User: The target is a response regulator receiver protein from Verrucomicrobiae, possibly a single domain of it.

Target sequence: MMRPRILIVDDEPDIVELVSFNLRAEGYEVVTASNGLDAVTQANSLIPDLIVLDLMLPEMDGLSVCELLHRFPTTARIPIIMLTAWTSELSRLIGLDYGAEDYMTKPFSPRELVLRVKKTLQAHPARPDGNQLN

Starting binder sequence: DKKEDFKEMLKVFAKSMNGMLRVMLEAEKNGDSKEGRKKMKKKVDEFDKKMKKLAEKYPDFDYETYKIMKDVNKSFYNRFIDVLERKAKKQ

Predicted complex (target, then binder):
């Protein structure tokens, strides 16, 4: 019984509750972090199958989390979906395309989020443990 | 010991990155890109100083992780400086 594990990183409790409820209803295991430092620590410890990541986080911003995780060999392959409330101009100026797999704006549809999570996991199947190489 | 140096490095890294982001947002709002660039460089210099102190503190300091964090820090600095310079030219 291998449930995909989703790490949800957001400091807004209502968002975490909404996303967690919808993802668990689809059969996913959900773990949460409320700040960027905890997100990096948990991603390295748990190696989730996918991360849903808010951009504006206490302690460490989501851009930094995304870039750092993609540089660590152990977490580099984990797909990340960004959630952001930033305007499109600010996003362009800062260059949000730091290797996130996808991103959505707040407010968002929980049904659309679930669909994007499902599609992303299908595109990134888990690698067999042990003998990989290259 | 490895867990402790990683946690301390992560805190130093996060403070520098969060500080640069806040400087960038403030400079964009106020239109003062020259002061923003000075503050950005100060954040990078503080990151470098603190990381060197951590390297002296831990006998088995994780230089590989340090290199990764330093490269990310420099990449963000360069990106934010580019944004500030483009903003100044549009005035």
């Amino acid at each position: 019984m291998m449930r995909p594990r989703i790490l949800i990183v957001d400091d807004e409790p209502d968002i975490v509750e909404l996303v967690s409820f919808n993802l668990r209803a689809e059969g996913y295991e959900v773990v949460t972090a409320s700040n960027g430092l905890d997100a990096v620590t948990q991603a390295n410890s748990l190696i989730p199958d996918l991360i849903v990541l808010d951009l504006m986080l206490p302690e460490m911003d989501g851009l930094s989390v995304c870039e750092l995780l993609h540089r660590f060999p152990t977490t580099a392959r984990i797909p990340i979906i960004m959630l952001t409330a930033w305007t499109s101009e600010l996003s362009r100026l800062i260059g949000l395309d730091y290797g996130a797999e996808d991103y959505m704006t707040k407010p968002f549809s929980p049904r659309e989020l679930v669909l994007r999570v499902k599609k992303t996991l299908q595109a990134h199947p888990a690698r067999p443990d042990g003998n990989q190489l290259n | 010991d490895k867990k402790e140096d990683f946690k301390e490095m992560l805190k130093v890294f996060a403070k520098s990155m969060n500080g640069m982001l806040r400087v960038m947002l403030e400079a964009e709002k106020n239109g003062d890109s020259k002061e923003g660039r000075k503050k950005m460089k100060k954040k990078v210099d503080e990151f470098d100083k603190k990381m060197k102190k951590l390297a002296e503190k831990y006998p088995d300091f994780d230089y590989e992780t340090y290199k990764i964090m330093k490269d990310v820090n420099k990449s963000f600095y360069n990106r934010f400086i580019d944004v500030l310079e483009r903003k100044a030219k549009k005035q």

Reply: All structures and binding effects here are predicted by computation, and none is an experimental measurement.

User: What does F6M+L21Y do in the binder's first helix?

Reply: Predicted affinity falls sharply. Originally, binder F6 grazes target V40, N44 and F72, while binder L21 rests against target D61. The mutant has no reliable modelled pose, so its contacts are unknown, and either mutation could be responsible. The starting sequence remains the working design.

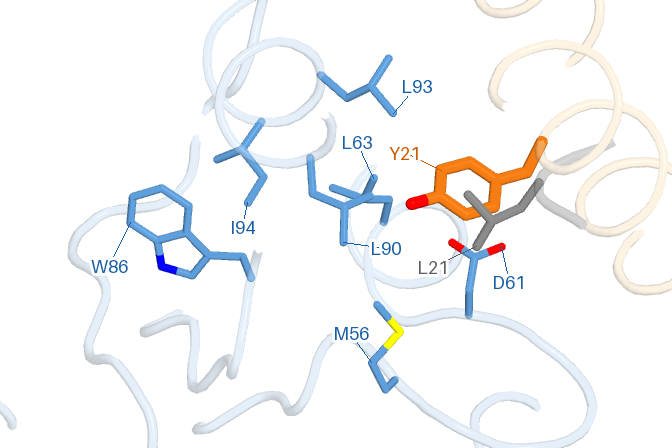
L21Y near target D61, L63 and L90, with the old side chain in gray, the new one in orange and target residues in blue. Each close-up shows one of several predicted models, with close polar atoms joined by dashes; the description keeps to bonds found in a majority of the models.

User: And V72E, in the third helix?

Reply: It is predicted to destabilize the complex severely. Binder V72 lies against target E67 and R71, and with glutamate there, no convincing pose emerges. Although glutamate could in principle pair with R71, the likely cost is a partly buried charge beside the acidic E67. Valine stays.

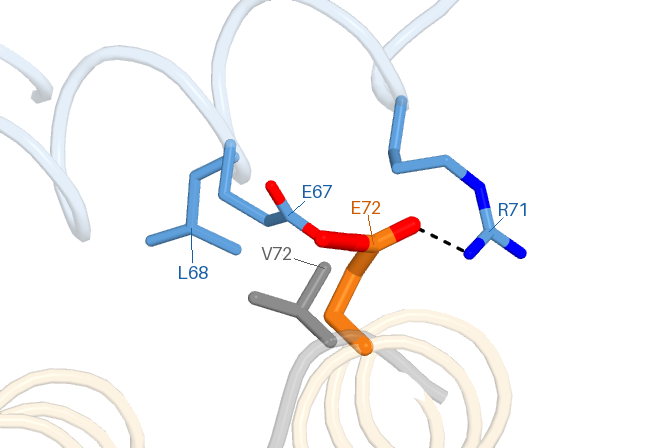
V72E beside target E67, L68 and R71.

User: What about L21F+S75F?

Reply: This pair is expected to enhance affinity greatly. Binder F21 keeps leucine's contact with target D61 and also reaches L63 and L90. Binder S75 has no consistent partner, whereas F75 packs against target E67 and L96. Nearby, binder F76 exchanges target Y98 for I94 and L96. The rings plausibly cover more hydrophobic surface, though their separate shares are unknown. Both enter the working design.

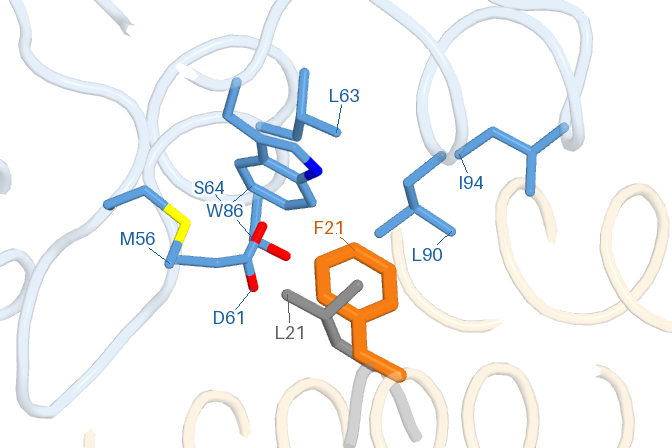
L21F among target D61, L63 and L90.

User: How does L10M fare?

Reply: It is strongly disfavored by the calculation. Binder L10 sits against target L37, V40 and M60. Methionine keeps these and adds L68, but binder F6 loses target F72, and binder F76 and R79 lose target I94. Leucine's compact, branched shape may seat the binder better, so it stays.

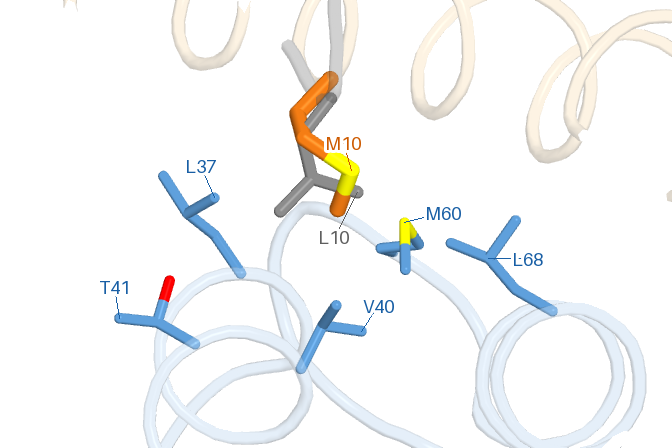
L10M among target L37, V40, M60 and L68.

User: What happens with N18L?

Reply: The predicted effect is negative. Binder N18 only brushes target E59 and D61, while leucine presses on both and on M60, and binder F6 loses target F72. This acidic loop probably suits a polar amide better than a hydrocarbon that cannot hydrogen bond. N18 is retained.

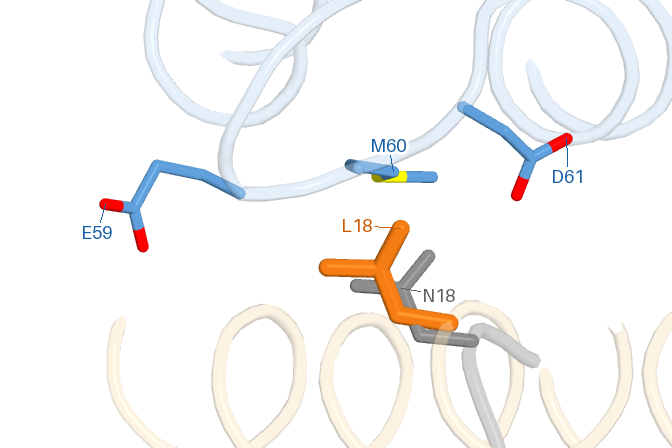
N18L against target E59, M60 and D61.

User: And F21M?

Reply: Predicted affinity is essentially unchanged. Methionine keeps phenylalanine's contacts with target D61 and L90 but misses L63. Meanwhile, binder E28 gains target L93 as binder V83 loses it. A long hydrophobic side chain seems sufficient here, even without a ring. The working design keeps F21.

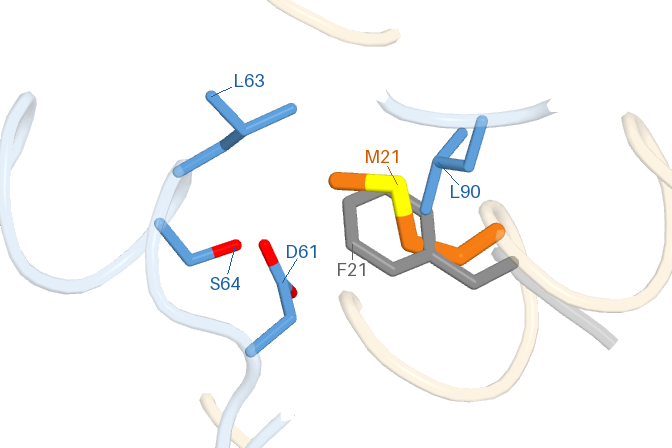
F21M near target D61, L63 and L90.

User: What does L10F+D71N do?

Reply: It is expected to reduce affinity substantially. Binder F10 adds target G36 and L68 to leucine's partners, while binder F21 loses target L63. Binder residue 71 skims target R71 in either form. The ring may crowd its site, or removing a negative charge near arginine may hurt; this step cannot separate the two. Neither is kept.

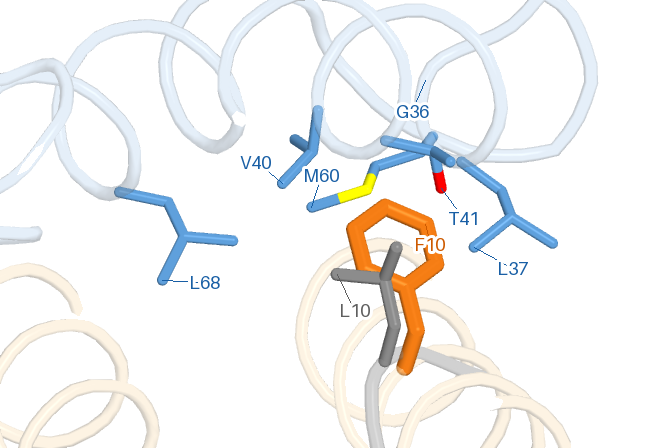
L10F among target G36, L37, V40, M60 and L68.

User: What about F21V+F76S?

Reply: Predicted affinity drops steeply. Binder F21 packs against target D61, L63 and L90, whereas valine only grazes D61 and W86. Binder F76 spans target L63, S64, E67, I94 and L96, and serine replaces all that with a hydrogen bond to Y98. New contacts elsewhere apparently cannot repay the lost hydrophobic packing, and both phenylalanines stay.

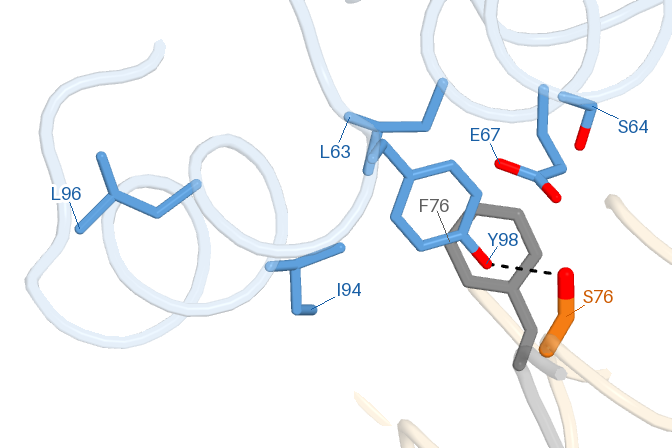
F76S near target L63, E67, I94, L96 and Y98.

User: How about F6W+A14V?

Reply: The calculation disfavors it heavily. Binder residue 6 moves from target F72 to V40 and T41, and residue 14 leaves target M60, just brushing D61. Binder L10 and F13 also lose M60, although N18 gains hydrogen bonds to that loop. The added bulk may push the first helix out of place. Both mutations are dropped.

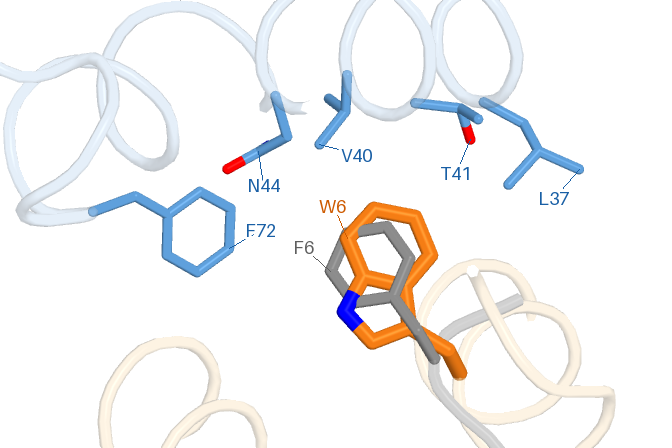
F6W near target V40, T41 and F72.

User: And L10A?

Reply: It is predicted to destabilize the complex greatly. Binder L10 covers target L37, V40 and M60, and the alanine variant cannot be placed with confidence. A methyl group probably leaves this hydrophobic site unfilled. Given the methionine result, both size and shape seem to matter, and leucine stays.

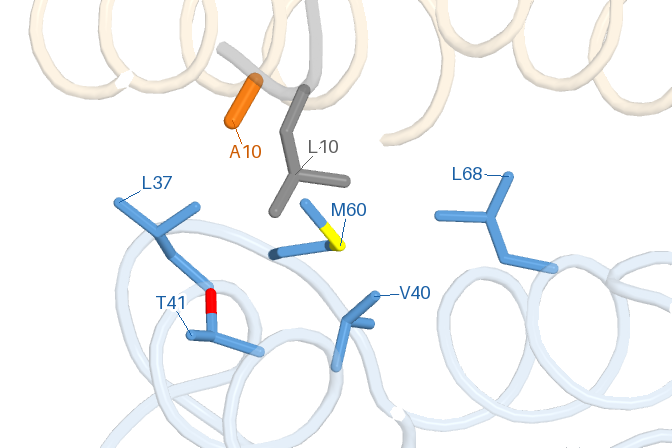
L10A near target L37, V40 and M60.

User: What does E28K+I68A do?

Reply: Predicted affinity falls. Binder K28 packs against target L93, which glutamate only skims. Binder A68 still meets target R71 and F72, as isoleucine does, while binder F6 loses F72. Thinner coverage of that ring could explain the decline, but so could the charge reversal. Neither carries forward.

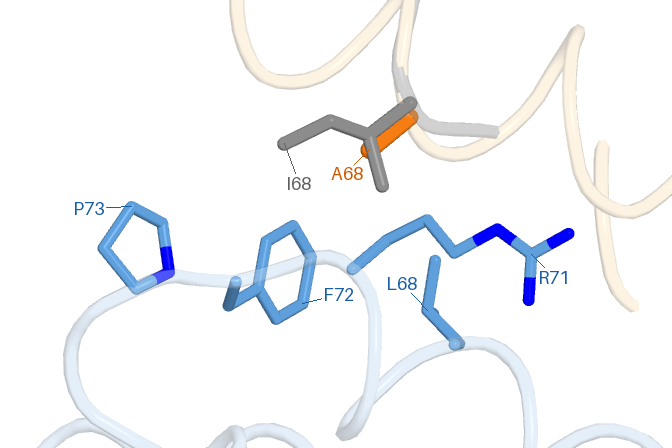
I68A beside target R71 and F72.

User: What about D1G+M24V?

Reply: The predicted effect is roughly neutral. Binder residue 1 has no stable target contact in either form. Valine gives up binder M24's faint contacts with target L90 and L93, and binder L10 loses target L37 and M60 with no evident net cost. Both mutated positions seem peripheral, and the working design is unchanged.

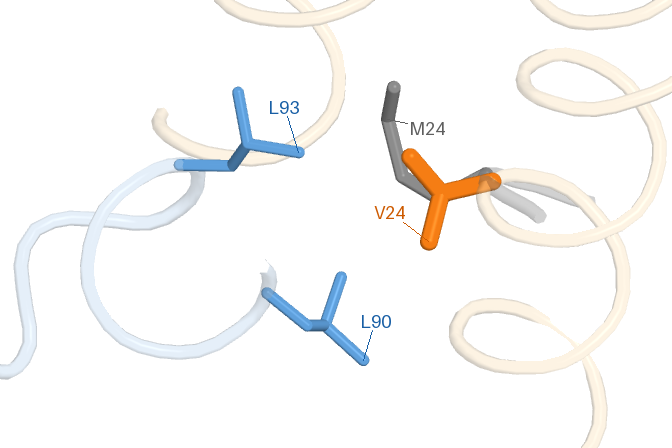
M24V near target L90 and L93.

User: And K11Y+I68E?

Reply: This is expected to reduce affinity sharply. Beforehand, binder K11 lightly touches target L37, and binder I68 rests on target R71 and F72. Afterward there is no dependable pose. A charge against the F72 ring is a plausible cause, though the bulky tyrosine could also contribute. Both are discarded.

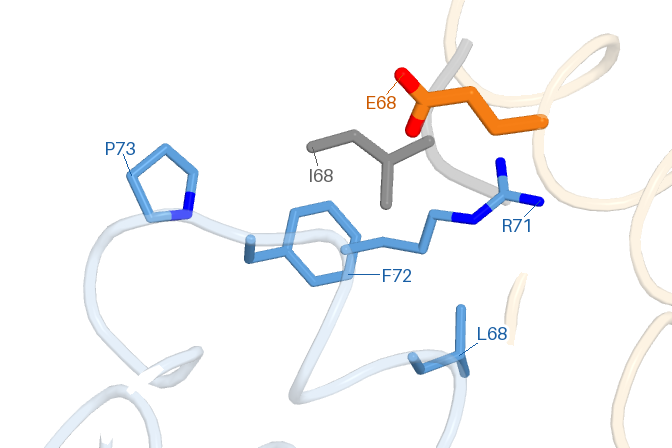
I68E beside target R71 and F72.

User: How does L10K+F76W fare?

Reply: The predicted effect is strongly negative. Binder L10 and F76 normally cover the target patches around V40 and L63, respectively, and the mutant yields no trustworthy pose. Lysine would bring charge into a hydrophobic site, and tryptophan may be too large, but neither is tested alone. L10 and F76 stay.

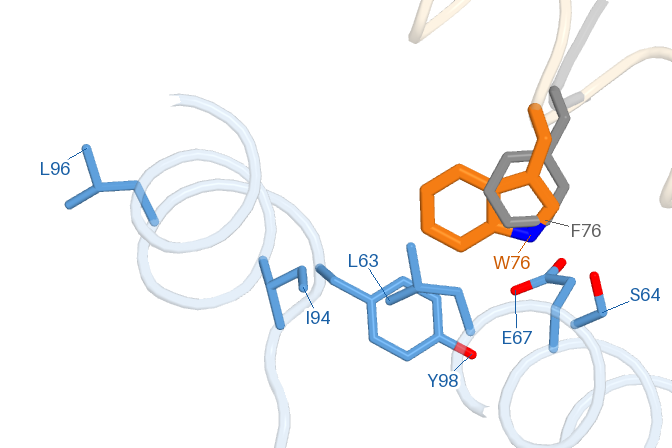
F76W near target L63, S64, E67, I94 and L96.

User: What happens with M24I?

Reply: Predicted affinity holds about level. Binder M24 brushes target L90 and L93, and isoleucine brushes only L90. Like the valine variant, this suggests an edge position that tolerates different aliphatic side chains. The working design keeps methionine.

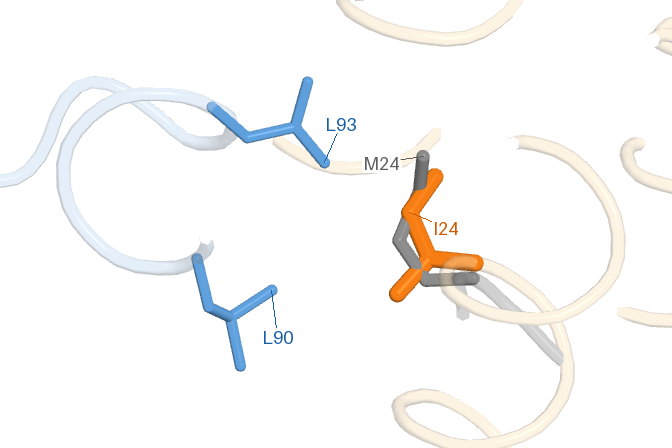
M24I near target L90 and L93.

User: And R79K?

Reply: It is predicted to stabilize the complex. Binder R79 packs against target I94 and hydrogen bonds to its backbone; lysine keeps only the packing. Binder N18 gains target E59 and binder F21 gains target M56, while binder L10 loses target M60 and binder F76 loses I94. These mixed shifts do not clearly explain the gain. K79 joins the working design.

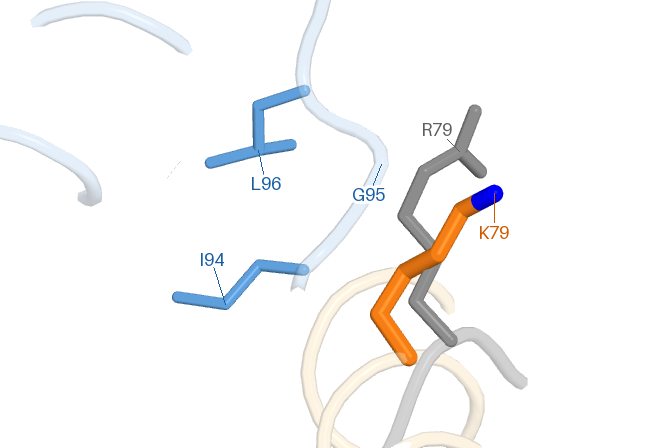
R79K beside target I94, G95 and L96.

User: What does Y63E+F80Y do?

Reply: It is disfavored by the calculation. Binder residue 63 has no lasting target contact before or after. Binder F80 rests on target I94, but tyrosine here does not, and binder F76 loses target S64 and E67. The third helix may have shifted, through either mutation. The pair is not kept.

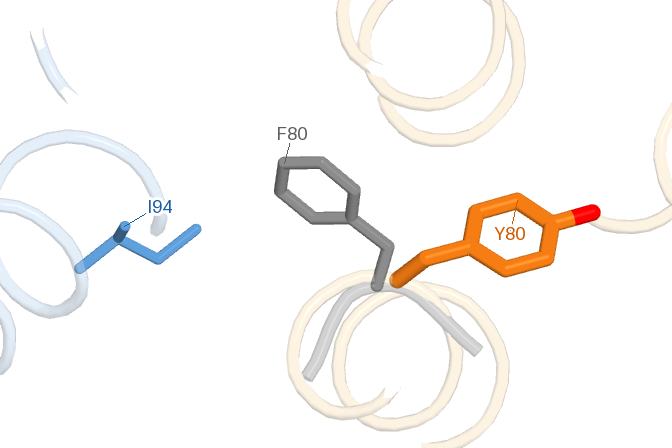
F80Y near target I94.

User: What about A14G+F80Y?

Reply: Predicted affinity rises. Binder A14 packs against target L37 and M60, while glycine only skims those and E59. Binder Y80 here retains phenylalanine's contact with target I94. Binder N18 gains target M60 and a hydrogen bond to the D61 backbone, and binder M24 settles on target L90.

Removing a methyl group may let the helix approach the loop more closely. Since F80Y appears with both outcomes, its partner mutation evidently matters, but its own effect is unresolved. Both enter the working design.

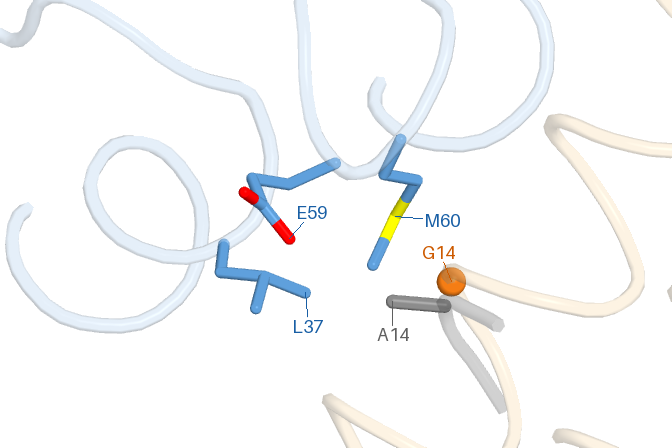
A14G near target L37, E59 and M60.

User: And F13Y?

Reply: It is expected to reduce affinity considerably. Tyrosine keeps binder F13's contacts with target M60 and L68 and adds S64, hydrogen bonding to its backbone. However, binder F21 trades target W86 for L55, and binder E28 loses its hydrogen bonds to target W86 and S88. Accommodating the hydroxyl may displace the helix, so F13 stays.

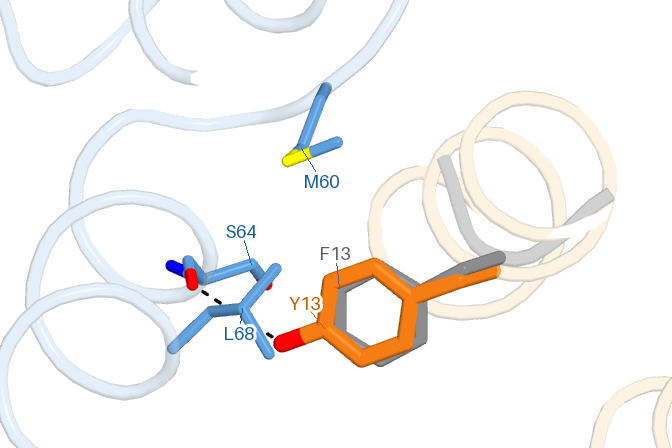
F13Y among target M60, S64 and L68.

User: Which design is best overall, and what does this target want from a binder?

Reply: The best carries A14G+L21F+S75F+R79K+F80Y. Its predicted affinity is far above that of the start, and its interface is modelled with confidence.

Final binder sequence: DKKEDFKEMLKVFGKSMNGMFRVMLEAEKNGDSKEGRKKMKKKVDEFDKKMKKLAEKYPDFDYETYKIMKDVNKFFYNKYIDVLERKAKKQ

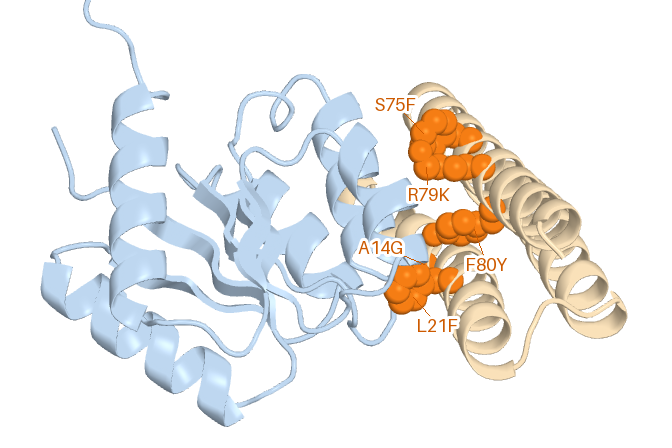
The final complex, with the target in pale blue, the binder in pale orange and side chains that differ from the start as orange spheres.

The predictions favor a mostly hydrophobic face built from the binder's first and third helices. On the first, they favor leucine at 10 against target V40, phenylalanine at 13 against target M60 and L68, and phenylalanine at 21 against target M56, D61, L63 and W86. Methionine at 21 does about as well when tested. By the target's E59 to D61 loop, they favor a small residue at binder 14 and asparagine at 18. Binder E28 adds hydrogen bonds to target W86 and S88, while position 24 is tolerant.

On the third helix, the favored design sets I68 and V72 against target R71, with I68 also covering target F72. Binder F75 and F76 meet target E67, and F76 extends to L63 and S64. Lysine is favored over arginine at 79, where it joins binder Y80 against target I94.

The calculations argue against replacing binder L10, adding a hydroxyl at 13, or placing leucine at 18 or glutamate at 72. Paired mutations also warn, less directly, against shrinking 21 and 76, enlarging 6 and 14, or charging 68. An extra local contact is no guarantee of higher predicted affinity, especially when packing elsewhere is lost.